Minibinder mutants against a cysteine-rich VLP domain-containing protein

The target is a cysteine-rich VLP domain-containing protein from Bacillota.

Target sequence: MLKIKPPQVERINTLVRNLCCNCIDENCLLLDDGEEHSCVQLLCVSGIYCNYFKNAVLPADKELYAKIMKYNDEKP

Starting binder: NHLRSSRALRQLILEMIRYIRRRSPGPGLDDFVRAAERHVDGSPRRQERVIAYLLKHLKNNDPRAYRRYLRAARRL

Here is the predicted structure of the unmutated complex.
Amino acid sequence: MLKIKPPQVERINTLVRNLCCNCIDENCLLLDDGEEHSCVQLLCVSGIYCNYFKNAVLPADKELYAKIMKYNDEKP
Amino acid sequence: NHLRSSRALRQLILEMIRYIRRRSPGPGLDDFVRAAERHVDGSPRRQERVIAYLLKHLKNNDPRAYRRYLRAARRL
């Protein structure tokens, strides 16, 4: 799990709500088994929990992505 | 509760999925499309939910297709 800083949480949540096509009304299509289930990334305040968000959504914010990867000592 | 899928909603979902696949896959597109396909034969409520997710994808990635499919969905 990539670790994040507390001020980054709201910027991440904004990316989820606006850019994740799996997220509507804070529910996740990938978890939908006939019932609505909450986005796990919106519930997480300490890191990047969702692999879809990490790989398909987060890179759209190049500055944030670079800061998170540098903080975790990983190449973007 | 009657769980038979609407034929018109099913057809719209399949047409949107076919269109999205032609636009070249990006990171996570396969996971998104597979999740959407799970609802093709679901209840009308499930079908309407997945149409909303497909429309969000188009709104973010292809606004002209978004408007076209939004009009198609409204005619049902």

All structures and effects on binding described here are computed, not measured.

What happens when the binder has glutamate in place of Asp31, isoleucine in place of Val40, arginine in place of Tyr53 and glutamine in place of Asn60?

Prediction: Binding is expected to be much weaker than for the starting design, which remains the baseline. Tyr53 lies against the target's Asn22, Cys23, Ile24 and Leu29, and Asn60 hydrogen-bonds to the backbone of target Asn18, while Asp31 and Val40 make little or no contact. Losing the ring is a plausible cause, but the mutations cannot be separated here.

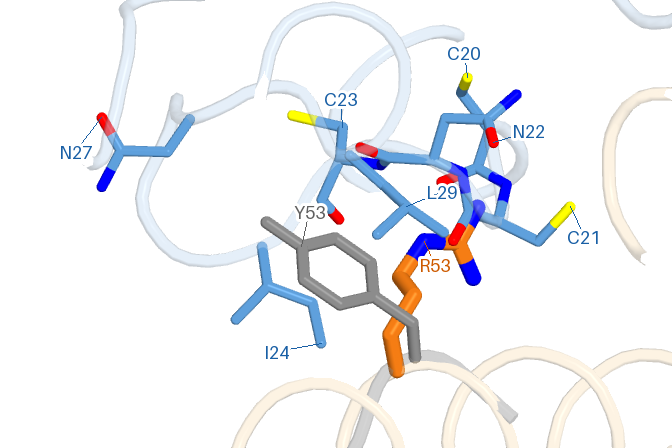
Arginine (orange) in place of Tyr53 (gray), with target residues including Asn22, Ile24 and Leu29 in blue. The close-ups each come from a single predicted structure, whose polar contacts are dashed; some don't hold up in repeat predictions, and the text doesn't count them.

What about methionine in place of Gly28, alanine in place of His39, proline in place of Ala52 and tryptophan in place of Lys56?

Prediction: The predicted effect is strongly negative. In the baseline, Lys56 on helix 3 hydrogen-bonds to the target backbone at Arg17, Cys20 and Cys23, and His39 rests against target Asp32. Tryptophan is unlikely to reproduce that network, and proline may distort helix 3, so several causes are possible.

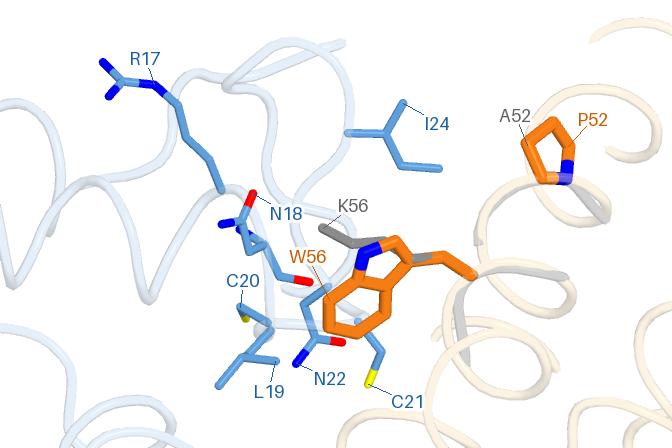
Tryptophan in place of Lys56 and proline in place of Ala52, near target Arg17, Cys20 and Ile24.

What does tyrosine in place of Lys56 do alone?

Prediction: It is predicted to impair binding severely. Lysine's slender chain lies along target Cys20 and Cys21, and its amine can serve several backbone carbonyls at once, which a rigid phenol probably cannot.

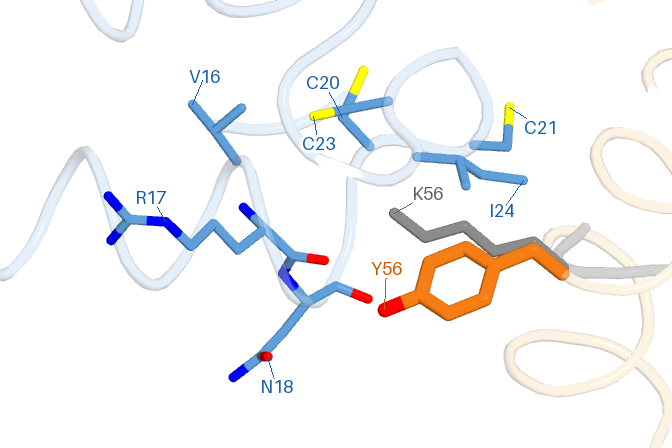
Tyrosine in place of Lys56, beside target Arg17, Cys20 and Cys23.

How does leucine in place of Phe32 fare?

Prediction: Predicted affinity decreases sharply. Phe32, on helix 2, sits against target Cys21 and Leu29, whereas the mutant has no reliable docked position. Leucine is also hydrophobic, so the ring's size and flat shape seem to matter.

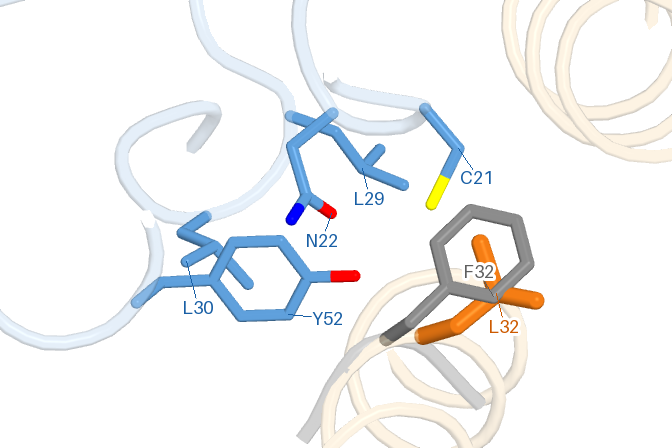
Leucine in place of Phe32, near target Cys21 and Leu29.

And arginine in place of Gln11?

Prediction: This mutant is predicted to bind much more tightly and becomes the baseline. Neither residue at this helix 1 position keeps contact with the target, so the contacts do not explain the gain.

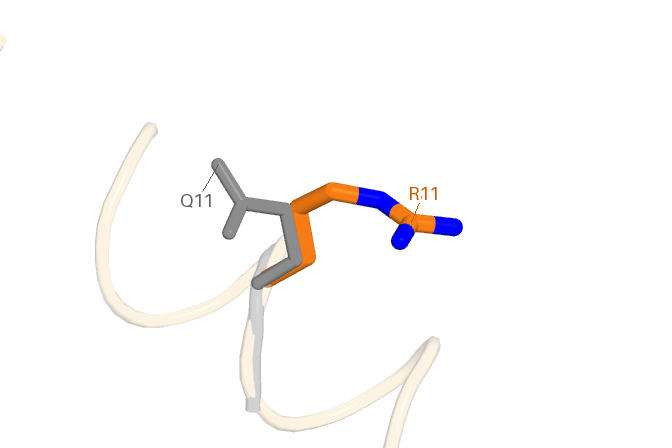
Arginine in place of Gln11, with no target residue near enough to draw.

What follows from serine in place of Arg46?

Prediction: It is expected to hurt binding greatly. Arg46, on helix 3, leans on Gly34 in an acidic target loop. Serine gives up both reach and positive charge, which may matter in this particular baseline.

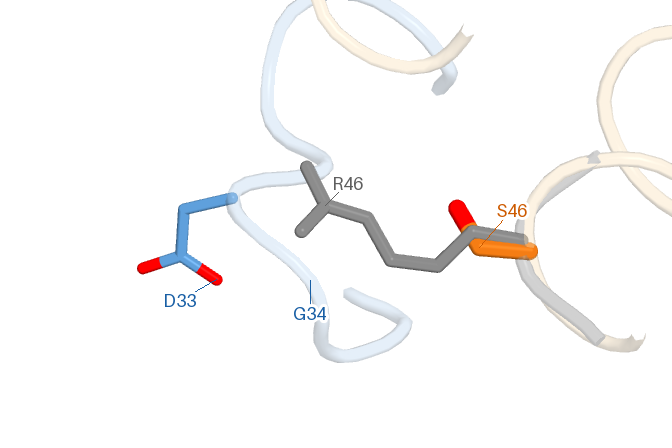
Serine in place of Arg46, near target Asp33 and Gly34.

What is the effect of phenylalanine in place of Tyr53?

Prediction: The mutant is predicted to bind far more weakly. Tyr53, on helix 3, spans target Asn22, Cys23, Ile24 and Leu29, and removing just its hydroxyl leaves the binder's placement uncertain. That polar tip appears important, although no specific hydrogen bond accounts for it.

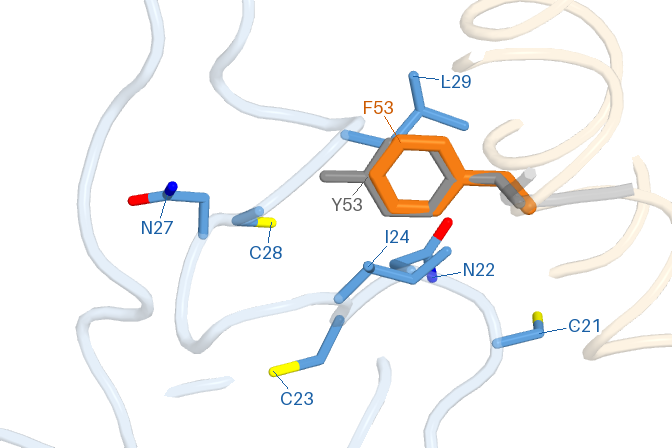
Phenylalanine in place of Tyr53, among target Asn22, Cys23, Ile24 and Leu29.

What comes of valine in place of Arg38?

Prediction: The predicted effect is large and negative. From helix 2, Arg38 hydrogen-bonds to the target backbone at Leu29, Leu30 and Asp32. Valine's short side chain has no donors, so it presumably releases this anchor.

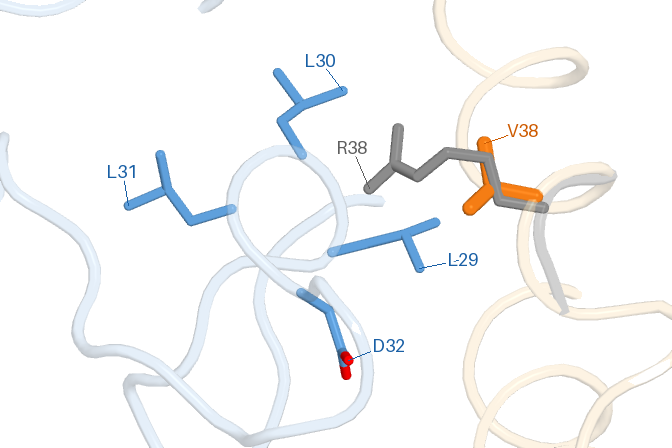
Valine in place of Arg38, near target Leu29, Leu30 and Asp32.

What if serine in place of Arg46 comes with serine in place of Pro25, methionine in place of Asp31 and valine in place of Ala36?

Prediction: The combination is predicted to improve binding, and all four mutations are carried forward. Met31 meets target Tyr52, as Asp31 does in the preceding baseline. Val36, like alanine, only grazes target Leu29, position 25 has no lasting contact, and Ser46 just brushes target Gly34. The binder's His39 gains a hydrogen bond to the backbone of target Asp32, which may contribute. No single mutation can be credited, but Ser46 seems tolerable in this context.

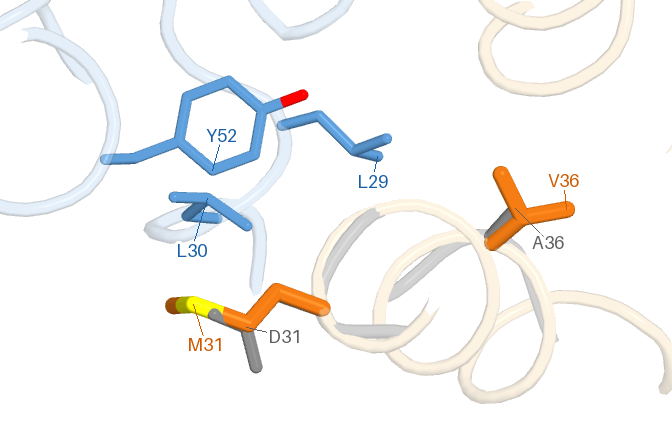
Methionine in place of Asp31 and valine in place of Ala36, with target Leu29, Leu30 and Tyr52.

How about methionine in place of His57?

Prediction: Predicted affinity decreases steeply. His57, on helix 3, makes only glancing contact with target Cys21, yet the mutant cannot be placed reliably on the target. So light a contact does not explain the size of the loss.

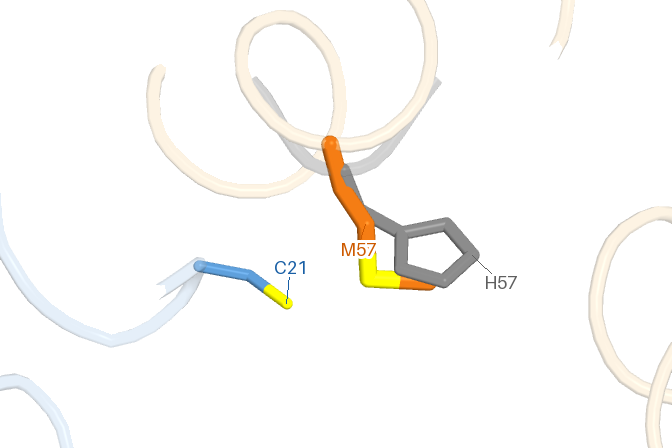
Methionine in place of His57, next to target Cys21.

What does tyrosine in place of Phe32 do?

Prediction: It is expected to hurt binding considerably. The new ring still meets target Cys21 and Leu29, but the binder's Lys56 no longer rests on Cys21. The added hydroxyl may crowd this largely nonpolar patch or be costly to bury. Together with the leucine mutant, this suggests a close fit to phenylalanine.

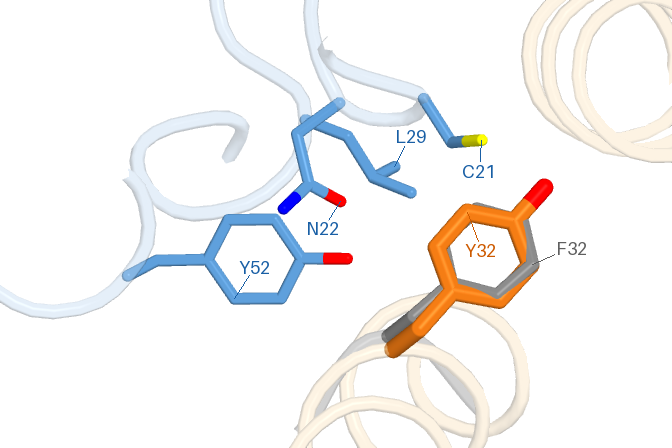
Tyrosine in place of Phe32, with target Cys21, Asn22, Leu29 and Tyr52.

And tryptophan in place of Arg38?

Prediction: This mutation is predicted to impair binding greatly. Arginine's branched tip reaches the backbone of target Leu29, Leu30 and Asp32, while tryptophan offers a lone donor on a stiff ring and yields no dependable complex. As with valine, the missing hydrogen bonds are the likely cause.

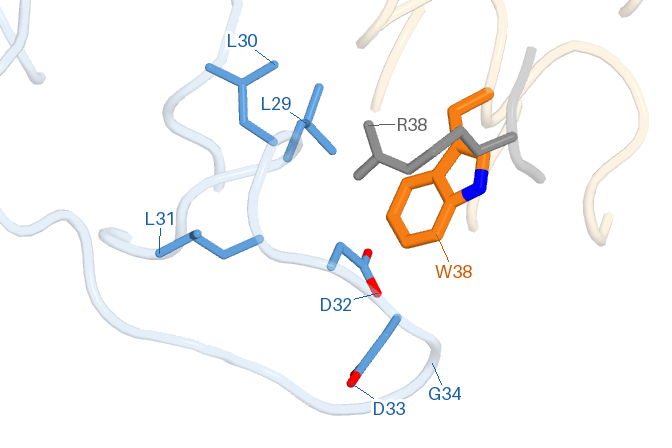
Tryptophan in place of Arg38, beside target Leu29, Leu30 and Asp32.

What happens with glutamate in place of Met31?

Prediction: Predicted affinity increases, and this mutant becomes the baseline. Glu31, on helix 2, keeps methionine's contact with target Tyr52 and adds one with target Leu30. Its carbon stem may cover these side chains while its charged end stays in water. The same glutamate appears in the first mutant, whose loss therefore probably has another source.

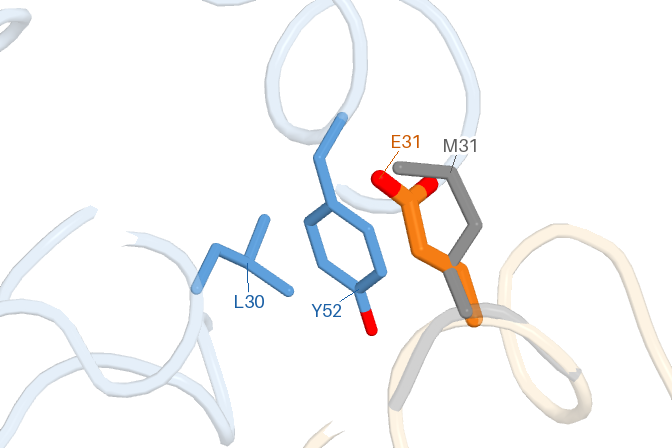
Glutamate in place of Met31, near target Leu30 and Tyr52.

How does threonine in place of Lys56 fare?

Prediction: The mutant is predicted to bind much more weakly. In this baseline, Lys56 lies along target Cys20 and Ile24 and still hydrogen-bonds to the backbone of Arg17, Cys20 and Cys23. Threonine is probably too short to reach those carbonyls, and like the aromatic replacements it lacks the charged amine.

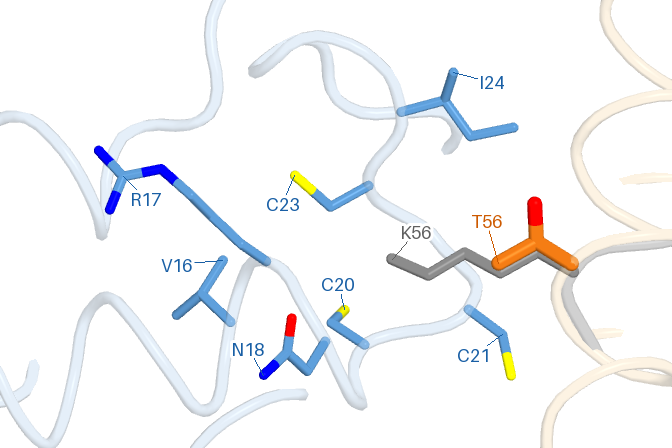
Threonine in place of Lys56, with target Arg17, Cys20, Cys23 and Ile24.

What about isoleucine in place of Val33, alanine in place of Gly42, methionine in place of Tyr53 and glutamine in place of Leu76?

Prediction: The predicted effect is heavily negative. Of the original residues, only Tyr53 consistently touches the target, at Asn22, Cys23, Ile24 and Leu29. Trading its ring for a flexible chain is the likeliest cause, though the other mutations could disturb the binder's fold.

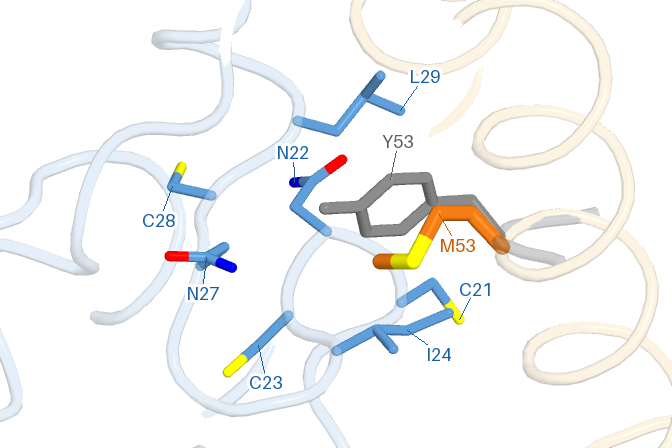
Methionine in place of Tyr53, near target Asn22, Cys23, Ile24 and Leu29.

What does arginine in place of Tyr53 do by itself?

Prediction: It is expected to hurt binding badly, and the baseline stands. Tyrosine's seat against target Asn22, Cys23, Ile24 and Leu29 gives way to an uncertain docking. Arginine has a polar tip without the ring, and phenylalanine the ring without the tip, so the site appears to need both.

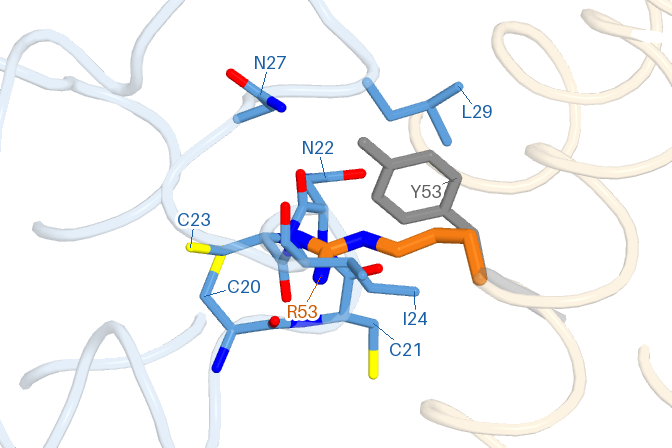
Arginine in place of Tyr53, beside target Asn22, Cys23, Ile24 and Leu29.

The best design overall carries Arg11, Ser25, Glu31, Val36 and Ser46, and is predicted to bind far more tightly than the starting binder.

Final binder: NHLRSSRALRRLILEMIRYIRRRSSGPGLDEFVRAVERHVDGSPRSQERVIAYLLKHLKNNDPRAYRRYLRAARRL

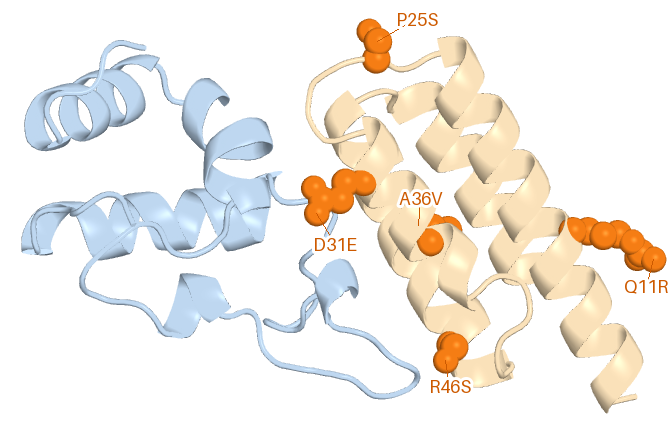
The final complex, with the target pale blue, the binder pale orange and the side chains that differ from the start as orange spheres.

What does this target want from a binder?

The predictions favor long, positively charged donors aimed at the target's backbone: Lys56 for target Arg17, Cys20 and Cys23, and Arg38 for target Leu29, Leu30 and Asp32. They also favor particular rings, with Phe32 against target Cys21 and Leu29, and Tyr53 across target Asn22, Cys23, Ile24 and Leu29. Nearby, glutamate is preferred to methionine at binder position 31, and histidine to methionine at 57. In the modelled complex, Arg49 forms a salt bridge with target Asp32, and His39 and Asn60 add backbone hydrogen bonds, though no mutant isolates their contributions. Away from the interface, Arg11 is favored for reasons the contacts do not reveal.

The predictions argue against short or aromatic replacements for Arg38 and Lys56, and against altering the rings of Phe32 and Tyr53, even by a single hydroxyl.